Biochemist: What surface does this 71-residue minibinder cover on adenylate kinase from Acetivibrio thermocellus?

The target sequence is: MRLVLLGAPGAGKGTQAVVISQKYNVPHISTGDIFRSNIKNGTELGRKAKEYIDKGLLVPDELTVDIVKDRISQPDCKAGFILDGFPRTIYQAERLDEILKELNVELDCALNIYVPDEEIIKRMSGRRVCSKCGMSYHIVYNQPKVENICDSCNGELIQRDDDKEETVIQRLNTYHKQTEPLIEYYEKKGKLLTVHGQEGVDDTTKEVLNALSGVKL

The starting binder is: SKVVRRTMRLLIEADPSENSFLSVRKKILEESGGDSEKFREGMKALKFFEEVRQMFDTMEDLKELLKEVLK

Structural biologist: It covers a hydrophobic patch around target Phe35, Ile53 and Leu58, and a charged region around target Asp161, Asp162 and Arg171. The structures, and every verdict on whether binding rises, falls or holds, are computed rather than measured.

Biochemist: The first round is E18N. What does that substitution do?

Structural biologist: Binder Glu18, in a loop, only grazes target Asp161 and Lys164. The variant is expected to be a comparable binder. Asparagine stays just as peripheral, which suggests the charge matters little here.

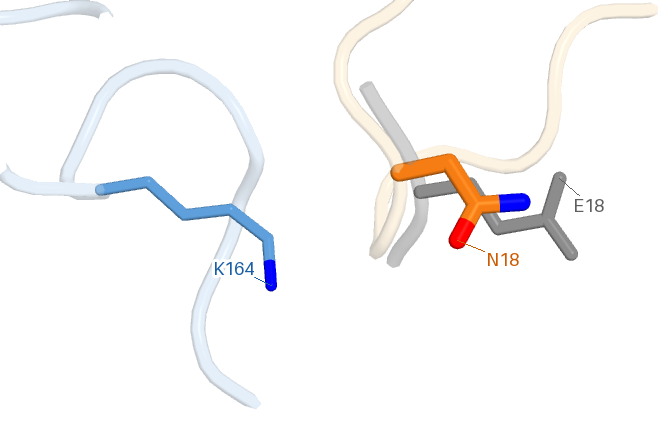
E18N near target Lys164, with the old side chain gray, the new one orange and the target blue. The close-ups each come from a single predicted structure, whose polar contacts are dashed; the text goes by what most predictions agree on, which may be fewer bonds.

Biochemist: What about T58S?

Structural biologist: Binder Thr58 is a loop residue that brushes target Asp162. Predicted binding is about the same. Serine keeps that faint contact, so threonine's methyl group seems dispensable.

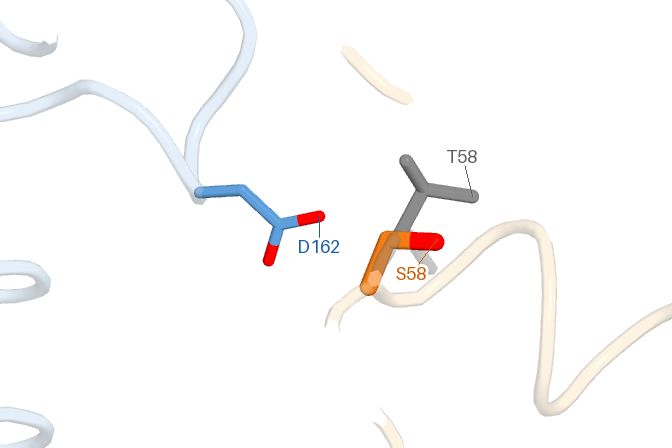
T58S beside target Asp162.

Biochemist: And L22V/E50Q/R53K together?

Structural biologist: Binder Leu22 in helix 2 and Glu50 in helix 3 make no lasting target contact, while Arg53, also in helix 3, forms a salt bridge with target Asp162 and lies against target Arg171. This design is expected to be an equivalent binder. Lysine retains both the salt bridge and the like charge near that arginine, probably preserving the same balance of attraction and repulsion.

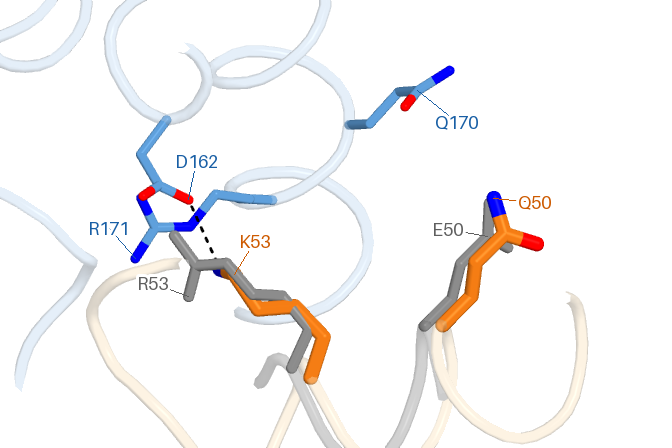
R53K and E50Q with target Asp162, Gln170 and Arg171.

Biochemist: How does N19K/F48L/Q54S fare?

Structural biologist: Binder loop residue Asn19 touches target Asp161. In helix 3, Phe48 covers target Ile53, Gly56, Leu57 and Leu58, and Gln54 meets target Thr174. No real change in binding is predicted. The lysine pairs with target Glu166 and the serine hydrogen-bonds to target Arg88, but the leucine no longer reaches target Ile53. Gains and losses may cancel.

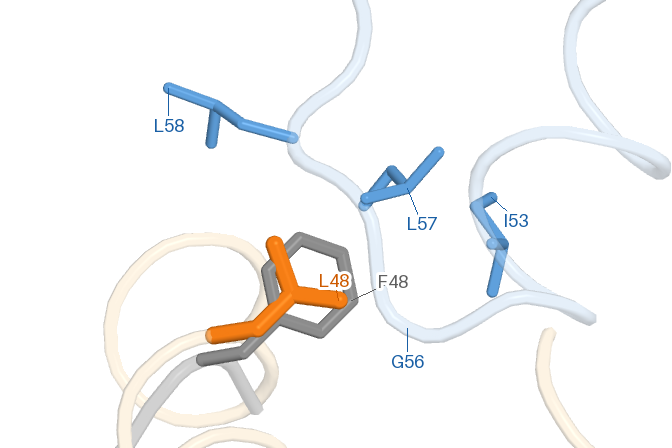
F48L with target Ile53, Gly56, Leu57 and Leu58.

Biochemist: R9E reverses a charge. What follows?

Structural biologist: Binder Arg9, in helix 1, has no regular partner on the target. The variant is expected to be a similar binder. Glutamate finds no partner either, presumably why the reversal is tolerated.

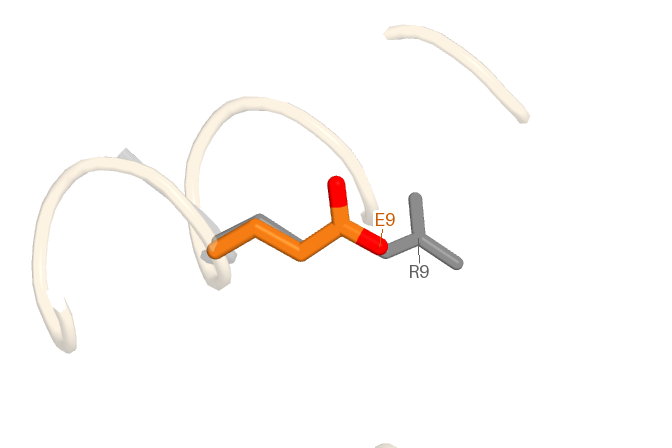
R9E, with no target residue near enough to draw.

Biochemist: What happens with R5N/R53D?

Structural biologist: Binder Arg5, in helix 1, forms a salt bridge with target Asp54, as binder Arg53 does with target Asp162. The result is expected to be a weaker binder. The new aspartate pairs with target Arg171, but both original bridges disappear. That trade probably costs more than it returns, though neither substitution is tested alone.

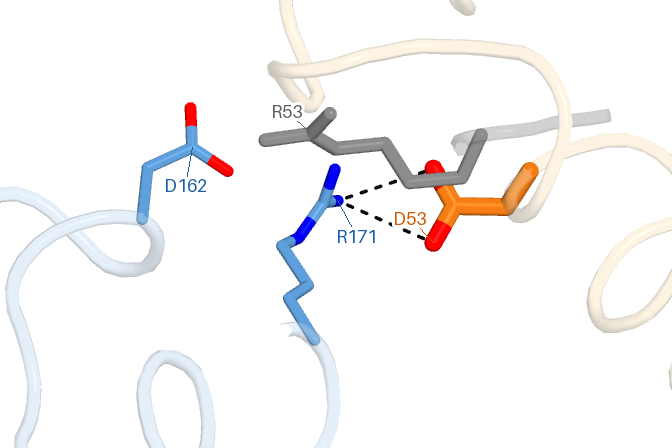
R53D with target Asp162 and Arg171.

Biochemist: And D61E?

Structural biologist: Binder Asp61, in helix 4, has a backbone hydrogen bond with target Arg36. Predicted binding holds steady. Glutamate loses that bond and approaches the like charge of target Asp33, perhaps offset by new hydrogen bonds elsewhere. The starting sequence remains the best design so far.

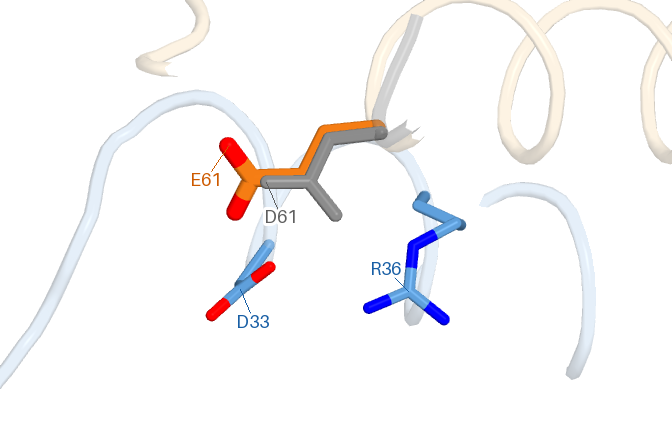
D61E with target Asp33 and Arg36.

Biochemist: What does R53Y/M59F do?

Structural biologist: Binder Arg53 pairs with target Asp162 while sitting beside the positive target Arg171, and binder Met59, in helix 4, has a backbone hydrogen bond to the same aspartate. This variant is expected to be a stronger binder and becomes the best design so far. Tyrosine hydrogen-bonds to the aspartate, rests against the arginine and makes a backbone hydrogen bond with it, while phenylalanine simply keeps methionine's bond. A neutral ring plausibly suits these oppositely charged neighbours because it repels neither, although the two substitutions are not separated.

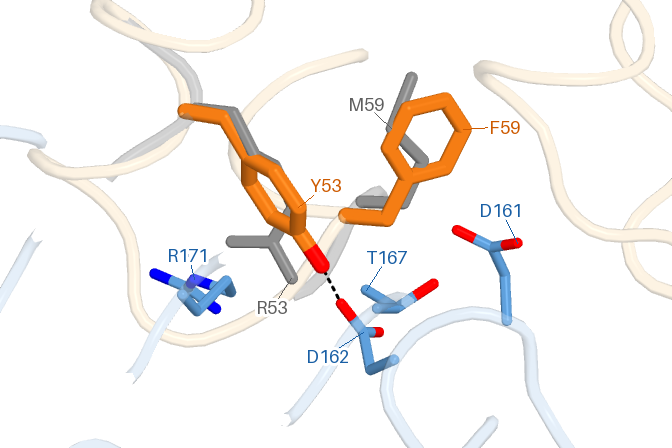
R53Y/M59F with target Asp161, Asp162, Thr167 and Arg171.

Biochemist: From that design, what about S17W/D57W?

Structural biologist: Both sit in binder loops. Ser17 lightly touches target Lys164, while Asp57 lies near target Asp84 and has a backbone hydrogen bond with target Arg171. The design is expected to be a far weaker binder. Trp17 lies along target Ile158, Gln159 and Arg160, and Trp57 against target Lys13 and Asp84, but binder positions 53, 56 and 57 lose their backbone bonds to target Arg171. The bulky rings may disturb that network.

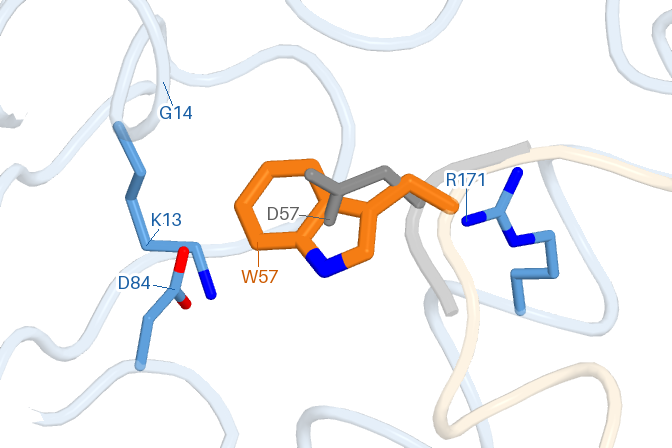
D57W with target Lys13, Gly14, Asp84 and Arg171.

Biochemist: How about F48M/V52F/F59M?

Structural biologist: Binder Phe48 covers target Ile53 and the loop from Gly56 to Leu58. Binder Val52, in helix 3, has no consistent contact, and Phe59 has its backbone bond to target Asp162. The combination is expected to be a slightly stronger binder and is carried forward. Met48 keeps the loop contacts, Met59 keeps the bond, and Phe52 reaches target Ile53 and Val59. Covering more hydrophobic surface may explain the gain, but no single substitution can take the credit.

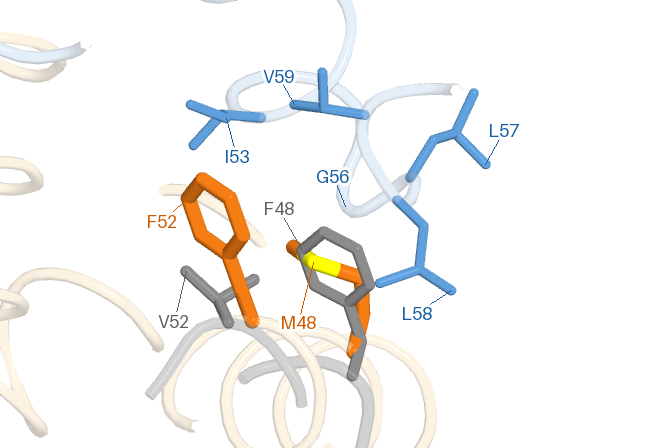
F48M and V52F with target Ile53, Gly56, Leu57, Leu58 and Val59.

Biochemist: What does D61E do in this background?

Structural biologist: Here binder Asp61 only skims target Arg36. Once again, an equivalent binder is expected. Glutamate comes near target Asp33 as before, apparently at little cost.

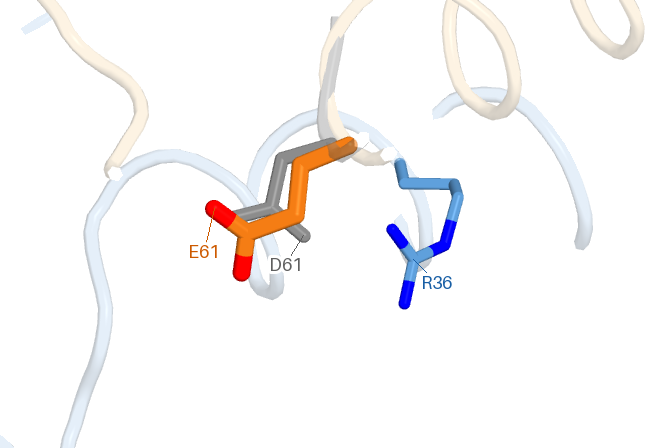
D61E beside target Arg36.

Biochemist: And F49V/V69W?

Structural biologist: Binder Phe49, in helix 3, touches target Ile53, and Val69, in helix 4, nestles against target Ile39, Lys50 and Ile53. This one is expected to be a much weaker binder. Val49 loses contact, while Trp69 adds target Ala49 and hydrogen bonds to target Lys50 and Asp54. Binder Val4 also comes away from target Lys55 and Gly56. Tryptophan may crowd this corner, and the smaller residue at 49 may contribute.

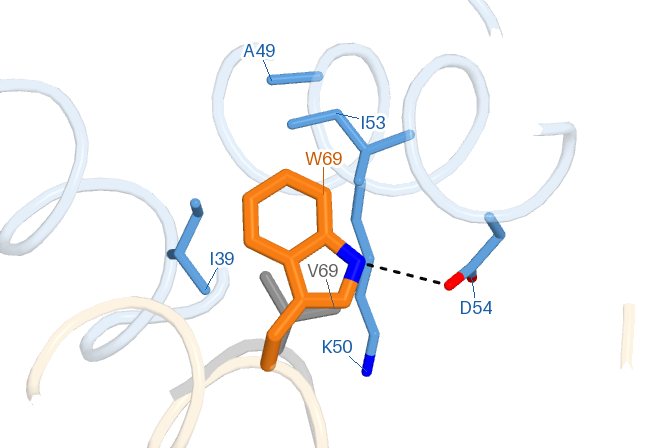
V69W with target Ile39, Ala49, Lys50, Ile53 and Asp54.

Biochemist: What comes of F49I/Q54S?

Structural biologist: Binder Phe49 leans on target Ile53, and binder Gln54 on target Thr174. Predicted binding is essentially unchanged. Isoleucine loses the contact and serine only grazes its neighbours, while salt bridges appear elsewhere, including binder Glu51 to target Arg88. Since the ring at 49 can go, tryptophan looks the likelier problem in the previous round.

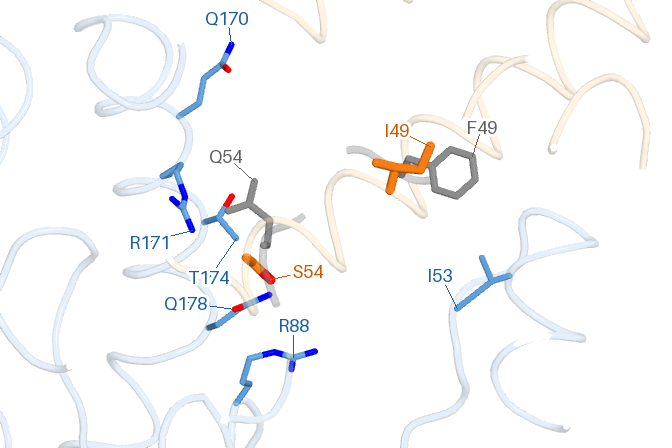
Q54S and F49I with target Ile53, Arg88, Arg171, Thr174 and Gln178.

Biochemist: How does F52R/M55Q/L65F turn out?

Structural biologist: Binder Phe52 contacts target Ile53 and Val59. Met55, in helix 3, meets target Phe35 and Arg88, and Leu65, in helix 4, meets target Phe35 and Arg36. A far weaker binder is expected. Arg52 hardly engages the hydrophobic patch, Gln55 retains only target Arg88, and Phe65 spreads onto target Ile39 and Ile53. Placing a charge beside nonpolar side chains is a plausible cause, though crowding at 65 could also matter.

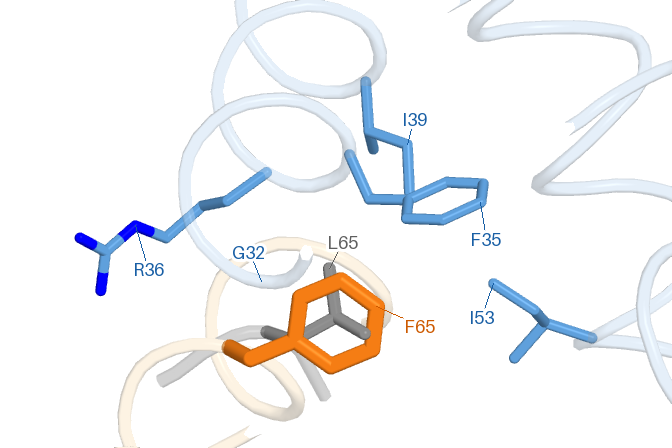
L65F with target Gly32, Phe35, Arg36, Ile39 and Ile53.

Biochemist: M48F/Y53R restores two starting residues. With what effect?

Structural biologist: Binder Met48 lies along target Gly56 to Leu58, while Tyr53 hydrogen-bonds to target Asp162 and Arg171 and touches target Thr167. The reversion is expected to be a weaker binder. Phenylalanine covers the same loop, whereas arginine regains its salt bridge but again puts positive charge beside target Arg171. That points toward position 53, although binder Phe52 also loses target Val59.

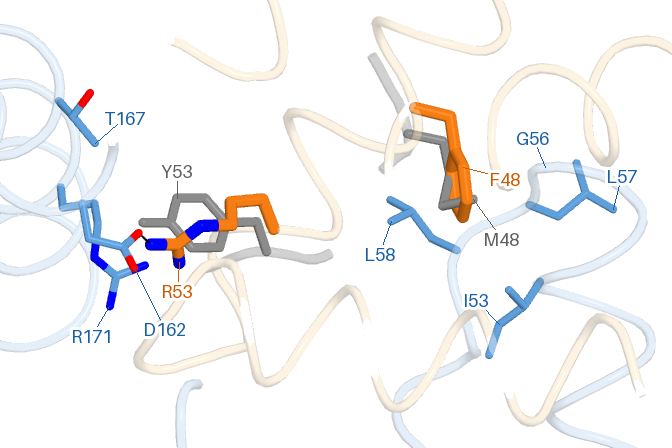
M48F/Y53R with target Gly56, Leu57, Leu58, Asp162, Thr167 and Arg171.

Biochemist: What about M55I?

Structural biologist: Binder Met55 touches target Phe35 and Arg88. The variant is expected to be a comparable binder. Isoleucine meets target Thr31 instead, and binder Phe52 picks up target Phe35, which may compensate.

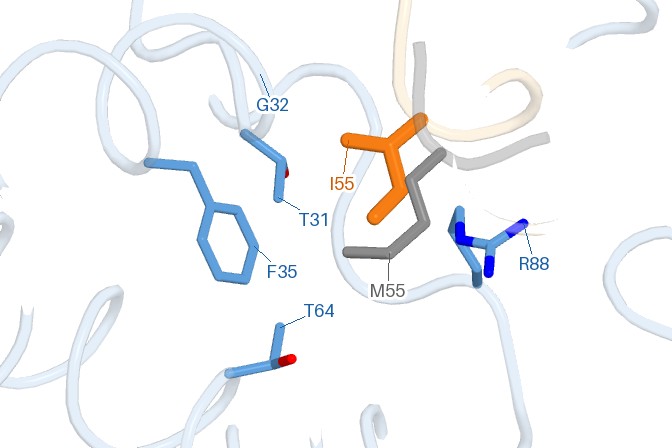
M55I with target Thr31, Gly32, Phe35, Thr64 and Arg88.

Biochemist: And R5H/F56S?

Structural biologist: Binder Arg5 pairs with target Asp54, and binder Phe56, in a loop, rests on target Gly32. This design is expected to be a weaker binder. Histidine replaces the salt bridge with a hydrogen bond, and serine keeps a backbone bond to target Arg171 but leaves the glycine. A glycine exposes flat backbone that a ring can cover, so either loss could be responsible.

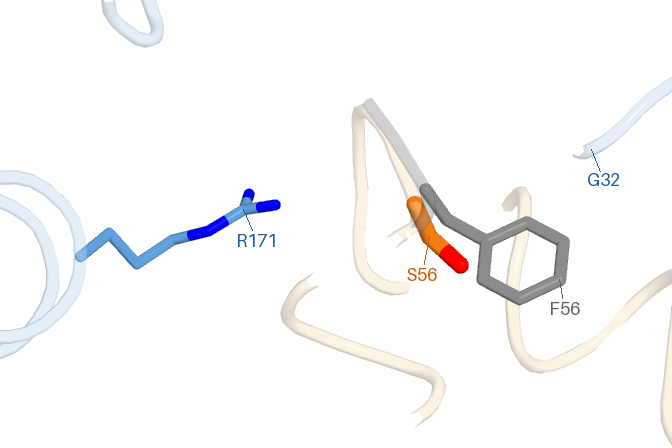
F56S with target Gly32 and Arg171.

Biochemist: What does K71D do?

Structural biologist: Lys71, at the binder's C terminus, makes only glancing contact with target Lys50. Predicted binding stays level. Aspartate forms no lasting pair with that lysine, perhaps because the chain end is mobile.

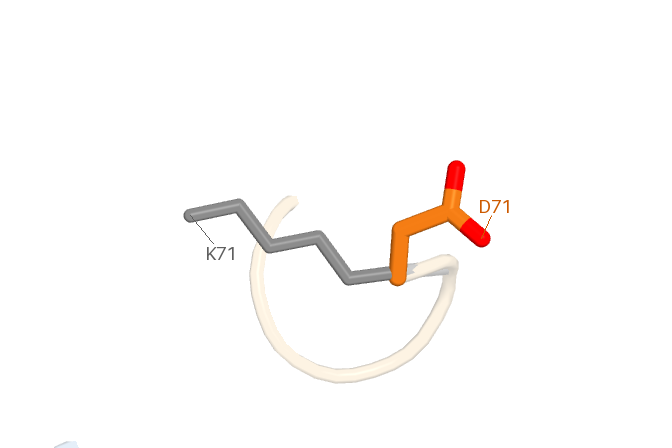
K71D, with no target residue near enough to draw.

Biochemist: And M55Q on its own?

Structural biologist: Binder Met55 again starts against target Phe35 and Arg88. The variant is expected to be a slightly stronger binder and becomes the best design so far. Gln55 gives up the phenylalanine but stays against the arginine and adds a backbone hydrogen bond with it, while binder Phe52 gains target Leu58. A polar residue may suit the arginine's surroundings a little better. This also suggests that the large predicted loss with F52R/M55Q/L65F involves one or both of the other substitutions.

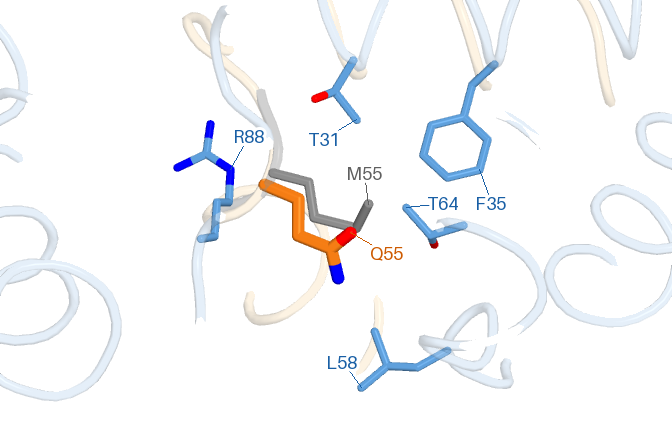
M55Q with target Thr31, Phe35, Leu58, Thr64 and Arg88.

Biochemist: Which design is best overall?

Structural biologist: The one carrying F48M/V52F/R53Y/M55Q. It is expected to be a far stronger binder than the start, and its interface is modelled with confidence.

Its sequence is: SKVVRRTMRLLIEADPSENSFLSVRKKILEESGGDSEKFREGMKALKMFEEFYQQFDTMEDLKELLKEVLK

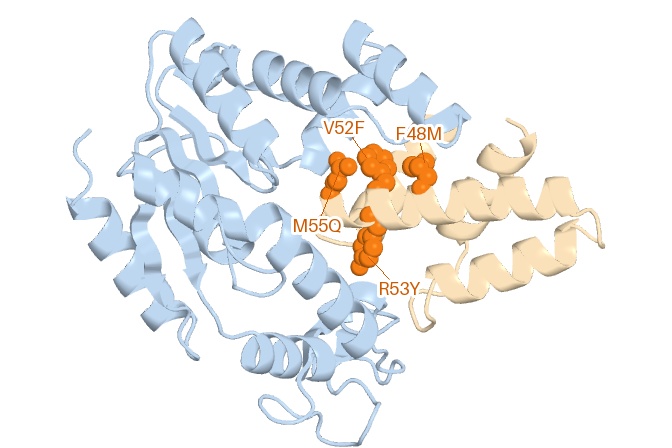
The final complex, with the target pale blue, the binder pale orange and the side chains that differ from the start as orange spheres.

Biochemist: So what does this target want from a binder?

Structural biologist: The predictions favor an interface centred on binder helix 3 and the following loop. At binder position 53 they favor tyrosine, a neutral, hydrogen-bonding ring between target Asp162 and Arg171. They favor hydrophobic side chains at binder 48 and 52, here methionine and phenylalanine, over the target patch from Ile53 to Val59. Glutamine at binder 55, beside target Arg88, offers a small gain, and is the only retained substitution tested alone.

They also favor keeping binder Arg5 for target Asp54, binder Phe56 over target Gly32, and the aliphatic Leu65 and Val69 in binder helix 4. Binder positions 9, 18, 58, 61 and 71 tolerate the substitutions tried.

What to avoid is inferred from combined substitutions: charge at binder 52 or 53, tryptophans at 17 and 57, and large aromatics at 65 or 69. Those bulky residues all add contacts in designs predicted to bind far more weakly, so extra contact seems a poor trade when it disrupts existing packing or the backbone hydrogen bonds to target Arg171.